# Editing a nanobody against a DUF4440 domain-containing protein

Target, a DUF4440 domain-containing protein from Alphaproteobacteria: MSNSAIQAALNTMQAHVEALNARDPQAIAKTLHFPHYRLSGTEVKVWETPDSYMDDFHRRAGDDWGHTEWGHLRPVQVSADKVHLDVEVKRFNTAGDPLVSFISLWAITQVDGIWAAKLRSSFAKDLS

Starting nanobody, numbered sequentially along the chain: QVQLQESGGGLVQPGGSLRLSCAASGSISSLNVMGWYRQTPGNQRELVATISSRGNPIYADSLKGRFTISRENAENTVYLQMNSLKPEDTAIYYCKYLGYDRYGEAITYWGQGTQVTVSS

Computed backbone of the complex, before any changes:
């Protein structure tokens, strides 16, 4: 197992959730490769560019969401430039009470020396 | 194993200040989140503040501006500066550590709790 690839993937996931919790869409986009793919239920969302992600992020409203934690970040398949992570996503409201928890698969890959998430597939019915 | 040592609680008057600290020792993962939750009798623990090993904080919305969390990574210690304290801040404050082992499993530890009492 490539310890450096696993560490880079874990660092990417931590940077992602920190940026998400800071509500900083530019920092979030730096943790993603574009196009970025998200499968939730049977629906695929594609963000072709960082700007398309920023546009969607700015339209978000009316959410009880306070912050997100990773329940686990298990490497399940590893190569020198790609890591597949089994991820538990835990969402909490602004008071810190649990909202929802679900499992997600994330593909973190190195492209031109940069590690970022290329895609994820979540067992959430709506958004993830 | 991770051990958490909390200190800094006590009795203060309304409008006063306290600084809590929590030092983690043992097998500290490089990626971790530490912080505080608080609990009053008959209620669930509620978020106060956390801070990641990268220095990024999260605060409960109701506490923004009065509480500040900070971190000294060389000593694996987090601090909660609590200002403008009110009687409703009276609670047991628990340090929480969240890390991940080499297999990606979440490892959570809680401190024993420190009492904060805000009373005239």
């Amino acid at each position: 197992m490539s310890n450096s690839a696993i560490q880079a993937a874990l660092n990417t996931m931590q940077a992602h959730v920190e940026a998400l919790n800071a509500r900083d869409p530019q920092a979030i986009a730096k943790t993603l490769h574009f196009p970025h793919y998200r499968l939730s239920g049977t629906e695929v969302k594609v963000w072709e560019t960082p700007d398309s992600y920023m546009d969607d992020f700015h339209r978000r409203a009316g959410d009880d969401w306070g912050h997100t934690e990773w329940g686990h970040l298990r490497p399940v398949q590893v190569s020198a430039d790609k890591v597949h992570l089994d991820v538990e996503v835990k969402r909490f409201n602004t008071a810190g009470d649990p909202l929802v928890s679900f499992i997600s698969l994330w593909a973190i890959t190195q492209v031109d020396g940069i590690w970022a998430a290329k895609l994820r597939s979540s067992f959430a019915k709506d958004l993830s | 194993q991770v051990q958490l040592q909390e200190s800094g609680g006590g009795l203060v008057q309304p409008g006063g200040s306290l600084r809590l600290s929590c030092a983690a020792s043992g097998s500290i993962s490089s990626l971790n989140v530490m912080g505080w939750y608080r609990q009053t009798p008959g209620n669930q623990r509620e978020l106060v503040a956390t801070i990641s090993s990268r220095g990024n904080p999260i605060y409960a919305d109701s506490l923004k501006g009065r509480f500040t969390i900070s971190r000294e990574n060389a000593e694996n210690t987090v601090y909660l500066q609590m200002n403008s304290l009110k009687p409703e801040d009276t609670a047991i404050y628990y340090c929480k550590y969240l890390g991940y082992d080499r297999y990606g499993e979440a490892i959570t530890y809680w401190g024993q709790g420190t009492q904060v009492t805000v009373s005239s």

Every structure and binding outcome here is a computational prediction, not a measurement.

## Candidate 1: L31I/V33I

In the binder's CDR1, L31 rests against the target's helical residues L10 and Q14, while V33 only grazes Q14. The L31I/V33I variant is predicted to bind more strongly than the starting design and becomes the baseline.

I31 keeps the leucine's partners, I33 makes no lasting contact, and the binder's S30 gains a hydrogen bond to target Q7. The isoleucines may settle the loop against the helix, though neither can be credited separately.

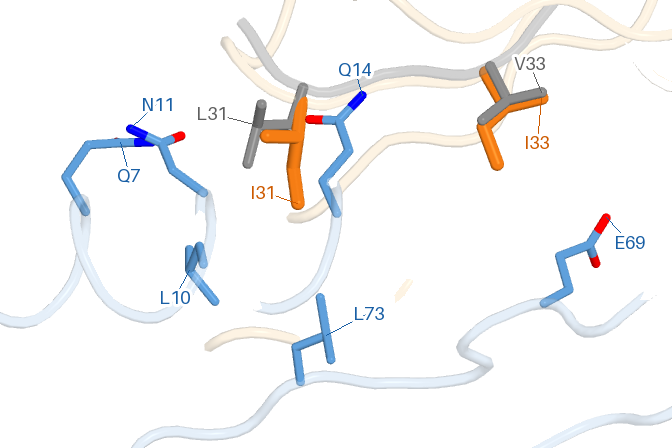
L31I/V33I near target Q7, L10 and Q14, with old side chains gray, new ones orange and target residues blue. Only one of the repeated predictions is pictured each time, with dashes for its possible hydrogen bonds; the text goes by what most predictions agree on, which may be fewer bonds.

## Candidate 2: I58R

I58, in CDR2, lies against target N21 and H67. Against the baseline, I58R is predicted to leave the nanobody a poorer binder, so I58 stays.

Arginine keeps both contacts and adds a hydrogen bond to H67. That bond may not repay the cost of partly burying a charge where a hydrophobic side chain sat.

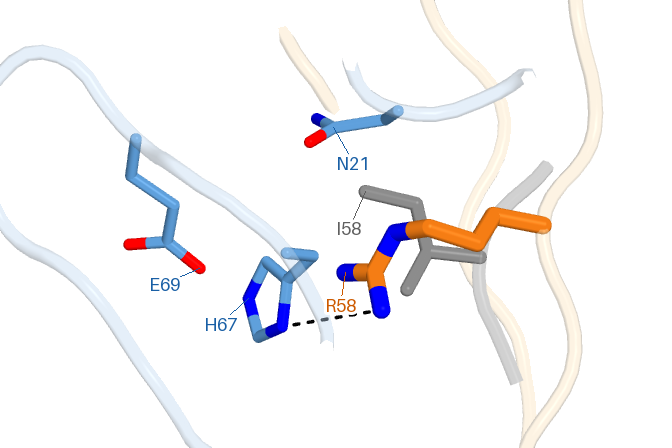
I58R beside target N21, H67 and E69.

## Candidate 3: E105D

E105, in CDR3, leans on target R74 and forms a salt bridge with it. With E105D, predicted binding stays about where it was, and the baseline keeps glutamate.

The shorter aspartate gives up the packing but holds the salt bridge, suggesting that charge matters more here than length.

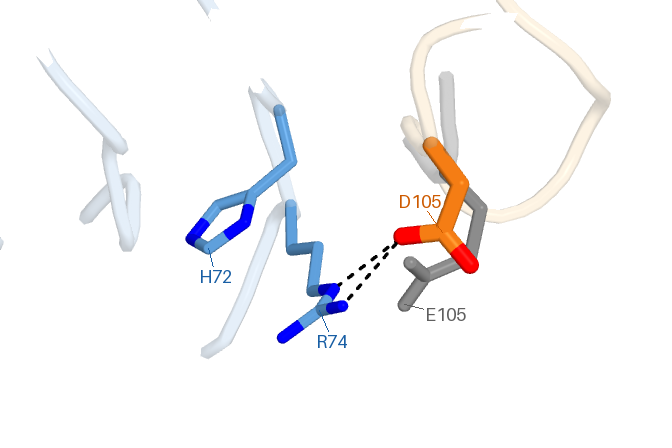
E105D with target H72 and R74.

## Candidate 4: I31V/S53L

The binder's I31 touches target L10 and Q14, and S53 in CDR2 hydrogen-bonds to Q14. I31V/S53L sends predicted binding down relative to the baseline and is dropped.

V31 no longer reaches L10. L53 cannot make the hydrogen bond and only brushes target E18, while the binder's N56 loses its packing there. A looser fit along the helix is plausible, and either edit could cause it.

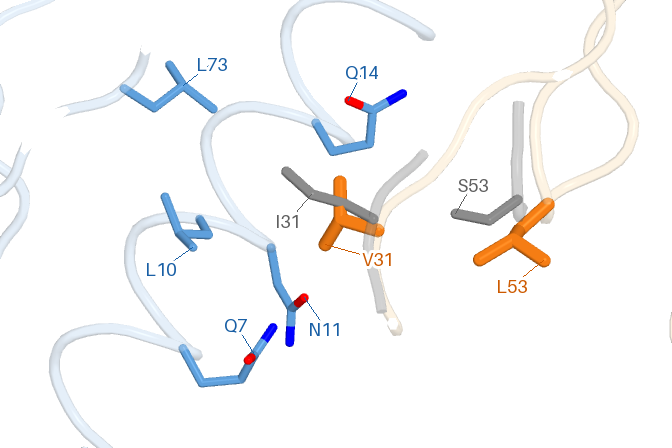
I31V/S53L near target L10, N11 and Q14.

## Candidate 5: S53Q

This edit changes only S53, the binder's hydrogen-bonding partner for target Q14. The variant is expected to bind about as strongly as the baseline, which is retained.

Q53 finds no consistent partner. The serine's bond therefore seems dispensable, and its loss alone probably does not explain the previous candidate.

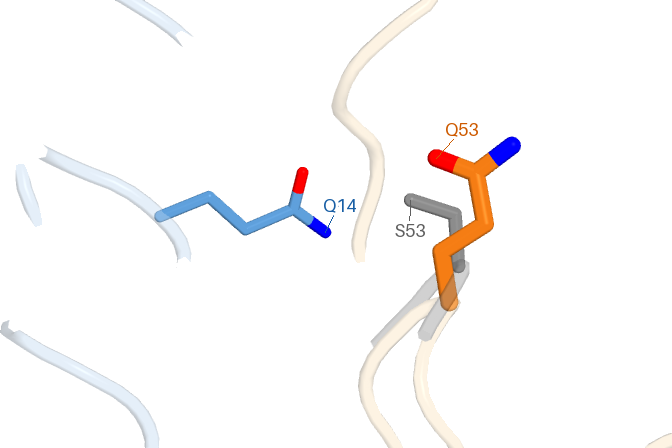
S53Q beside target Q14.

## Candidate 6: S53F/A106L

S53 bonds to target Q14, and A106 in CDR3 lightly touches the target strand at G71 and H72. S53F/A106L is predicted to make a far poorer binder than the baseline and is discarded.

The variant cannot be placed reliably on the target, so there are no new contacts to interpret. Both edits add bulk, making crowding a possible cause.

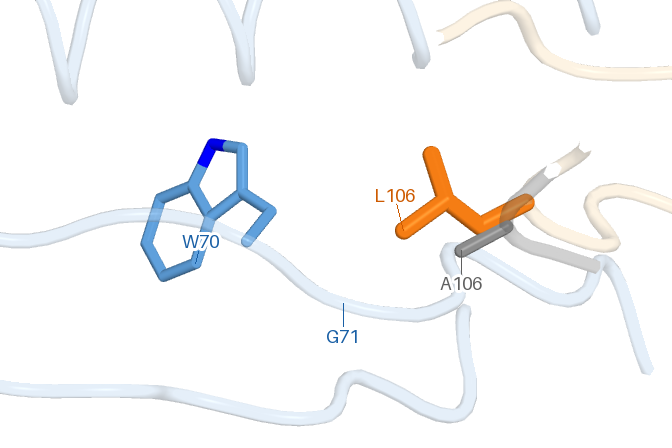
A106L near target W70 and G71.

## Candidate 7: S53D/G104S

Here the change at S53, the partner of target Q14, is paired with one at G104 in CDR3, whose backbone hydrogen-bonds to that of target L73. With S53D/G104S, computed binding falls sharply, and the baseline stands.

The binding arrangement is again uncertain. Aspartate might be repelled by target E18, or serine might disturb the backbone pairing; this candidate cannot separate the two.

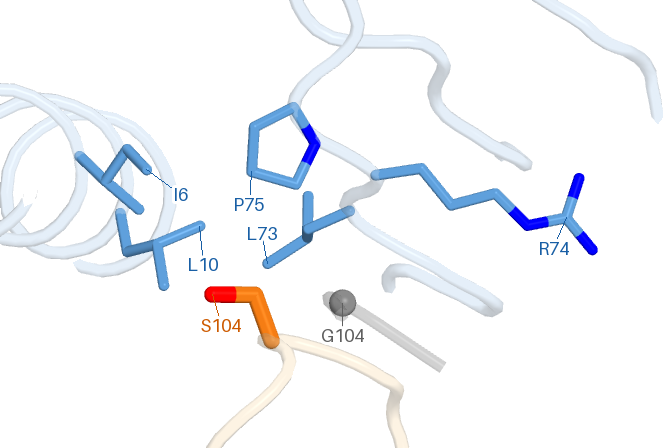
G104S near target L73, R74 and P75, with the variant laid onto the earlier design's pose.

## Candidate 8: N56F

N56, in CDR2, touches target E18 and hydrogen-bonds to it. N56F moves predicted binding up from the baseline and is carried forward.

Phenylalanine keeps only the packing, and the salt bridge between binder K96 and target E69 also disappears. Since the binder's S52 and R54 already give E18 polar partners, a broad ring against the glutamate's carbon chain may be worth more than another hydrogen bond.

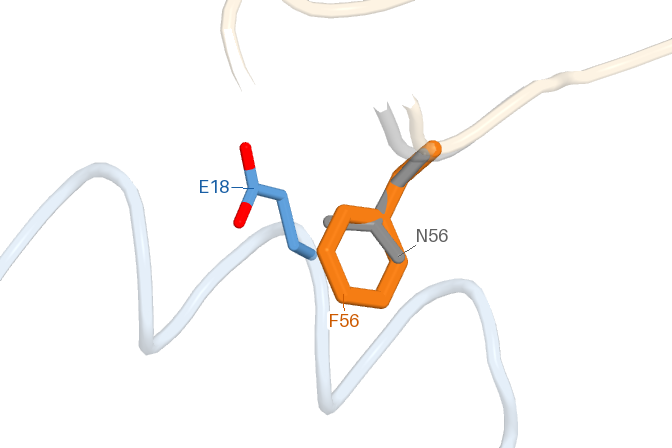
N56F beside target E18.

## Candidate 9: I33V/F56L

The binder's I33 has no persistent target contact, while F56 lies against target E18. The I33V/F56L variant is predicted to bind much less strongly than the baseline, so both residues stay.

V33 grazes target Q14, L56 still touches E18, and the bridge from binder K96 to target E69 returns. These contacts do not explain so large a drop. The ring's surface may matter, or I33 may support the loops from within.

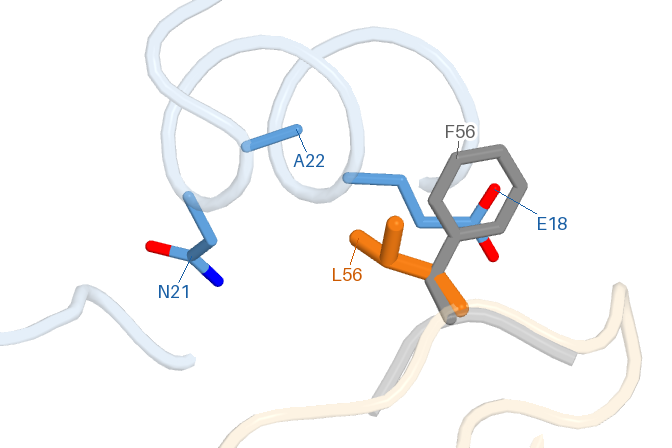
F56L near target E18, N21 and A22.

## Candidate 10: G104S

The binder's G104, paired backbone to backbone with target L73, is now edited alone. Against the baseline, G104S is predicted to give a far poorer binder and is rejected.

Serine keeps the pairing and adds packing and another hydrogen bond to L73, while binder K96 and L98 engage target E69. However, binder L47, I58 and D61 lose contact with target G96, H67 and T94, respectively. Accommodating even a small side chain seems to shift the nanobody and lift a distant edge of the interface. This edit could also account for candidate 7.

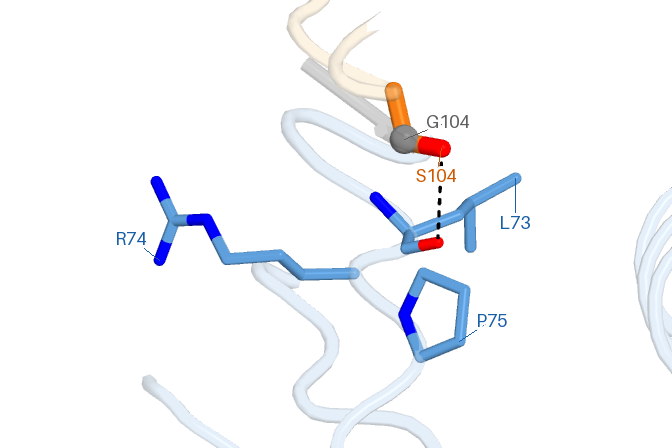
G104S with target L73, R74 and P75.

## Candidate 11: Y100F/Y103M

In CDR3, Y100 hydrogen-bonds to the backbone of target W70 and rests on L73, while Y103 skims target R74 and P75. With Y100F/Y103M, predicted binding goes down, and the baseline is unchanged.

F100 touches W70, H72 and L73 without the hydrogen bond, M103 remains peripheral, and binder K96 regains target E69. The missing tyrosine hydroxyl is a likely cause, although it is not tested alone.

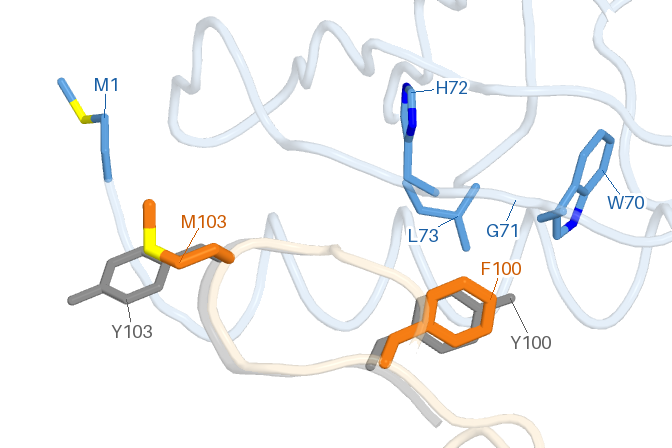
Y100F/Y103M near target W70, G71, H72 and L73.

## Candidate 12: R54L/G104L

R54, in CDR2, contacts target A15 and forms a salt bridge with E18; G104 pairs with the backbone of target L73. R54L/G104L puts computed binding far below the baseline and is set aside.

L54 loses the bridge and merely brushes target N11. L104 keeps the backbone bond and touches target L10, L73 and P75, and contacts appear with target E69 and W70. Yet binder L47, I58 and D61 lose the same contacts as with G104S. This suggests a similar shift, perhaps compounded by the lost charge pair.

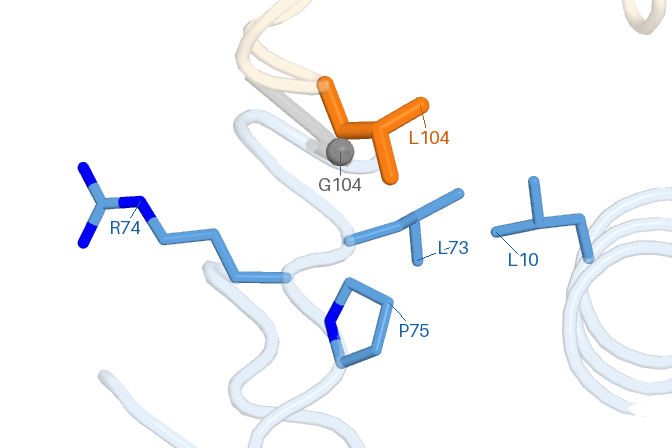
G104L among target L10, L73, R74 and P75.

## Candidate 13: R102N

R102 sits in CDR3 with no regular target partner. The R102N variant is expected to bind less strongly than the baseline and is not kept.

Asparagine also finds no partner, and the only gain is between binder I31 and target N11. The contacts leave this result unexplained.

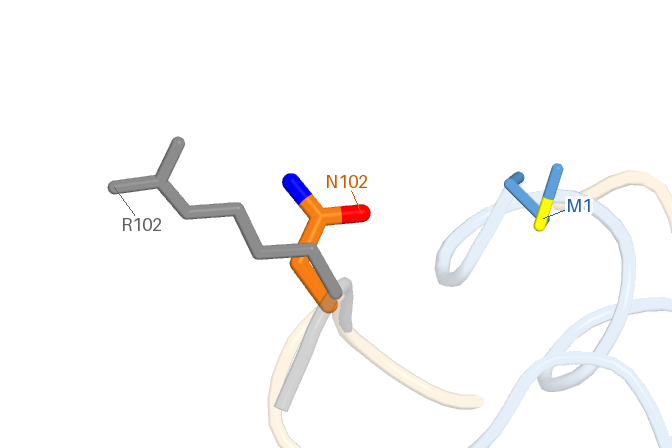
R102N with target M1.

## Candidate 14: S52N/Y100F

S52, in CDR2, touches and hydrogen-bonds to target E18; Y100 bonds to the backbone of target W70 and rests on L73. S52N/Y100F is predicted to leave a much poorer binder, so the baseline holds.

No dependable model of the complex emerges. Y100F accompanied a smaller loss in candidate 11, hinting that asparagine fits badly at 52, though the comparison is indirect.

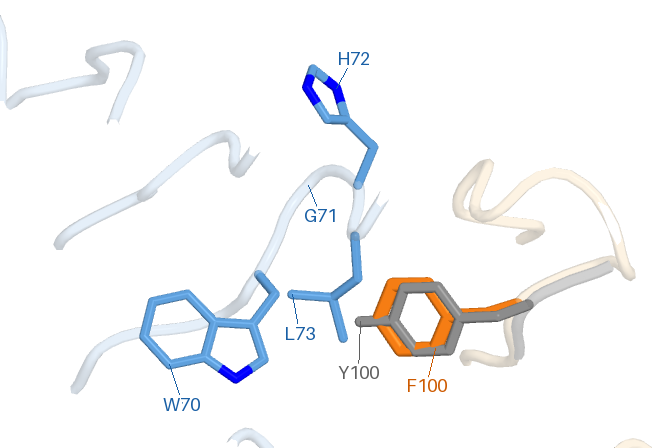
Y100F near target W70, G71, H72 and L73.

## Candidate 15: R54K/Y100I

The binder's R54 meets target A15 and E18, and its Y100 meets target W70 and L73. With R54K/Y100I, predicted binding drops steeply, and neither edit is adopted.

The nanobody docks differently, with K54 grazing target S4 and Q7, and I100 against target I6 and P75. Changing anchors on both helix and strand probably undermines the original placement, even though lysine preserves the charge.

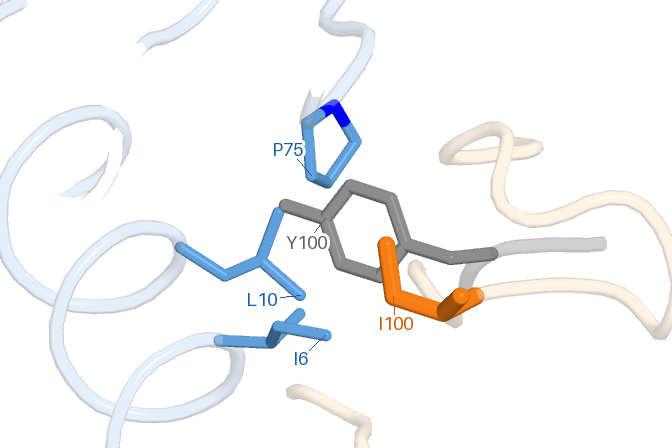
Y100I near target I6, L10 and P75, with the old binder laid onto the new pose.

## Candidate 16: R102I

The binder's R102, which lacks a stable target contact, now becomes hydrophobic. R102I leaves predicted binding roughly level with the baseline, and arginine stays.

Isoleucine makes no lasting contact either. The positive charge thus seems unnecessary, and the asparagine result may instead reflect an effect on loop shape.

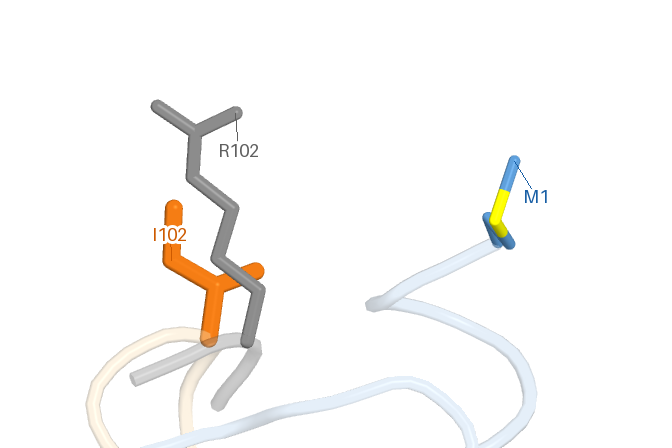
R102I with target M1.

## Candidate 17: S53N/E105D

In this baseline, S53 only grazes target Q14, while E105 touches and forms a salt bridge with target R74. The S53N/E105D variant is predicted to bind more strongly and becomes the baseline.

N53 hydrogen-bonds to Q14, and D105 keeps the bridge. E105D alone was neutral on an earlier baseline, which points toward N53 without proving it. Asparagine may have a suitable reach where glutamine found no partner.

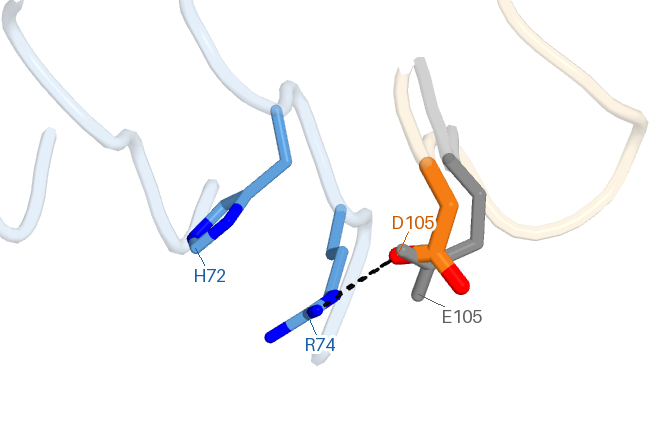
E105D with target H72 and R74.

## The resulting design

The best design overall is candidate 17, carrying L31I/V33I/S53N/N56F/E105D. It is predicted to bind far more strongly than the start, with a confidently modelled interface.

Final sequence: QVQLQESGGGLVQPGGSLRLSCAASGSISSINIMGWYRQTPGNQRELVATISNRGFPIYADSLKGRFTISRENAENTVYLQMNSLKPEDTAIYYCKYLGYDRYGDAITYWGQGTQVTVSS

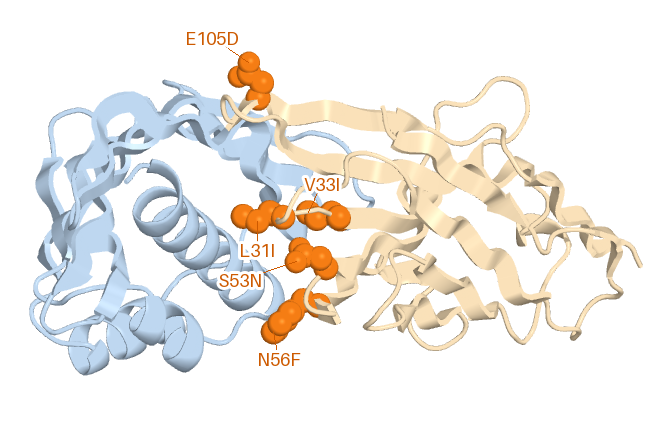
The whole final complex, with the target pale blue, the binder pale orange and side chains that differ from the start as orange spheres.

## What this target wants from a binder

Along the target helix, the predictions favor hydrophobic I31 against L10 and Q14, with small polar S30 and N53 bonding to Q7 and Q14. Target E18 is best served by a combination of a hydrogen bond from S52, a salt bridge from R54 and the aromatic face of F56. I33 accompanies the better designs despite lacking steady contact.

Along the target strand, they favor Y100 with its hydroxyl on the W70 backbone, glycine at 104 to pair with L73, and either acidic residue at 105 opposite R74. The remaining edge rests on hydrophobic I58 against target N21 and H67, and on framework L47 and D61 against the target loop at G96 and T94.

The predictions argue against a side chain at binder position 104, arginine at 58 and asparagine at 102. Paired edits also counsel caution about replacing S52, R54, F56 or Y100, or putting large hydrophobic residues at 53 and 106. Extra contacts are not sufficient: the bridge from binder K96 to target E69 returns in several designs predicted to bind worse, and local gains at 104 come with losses elsewhere.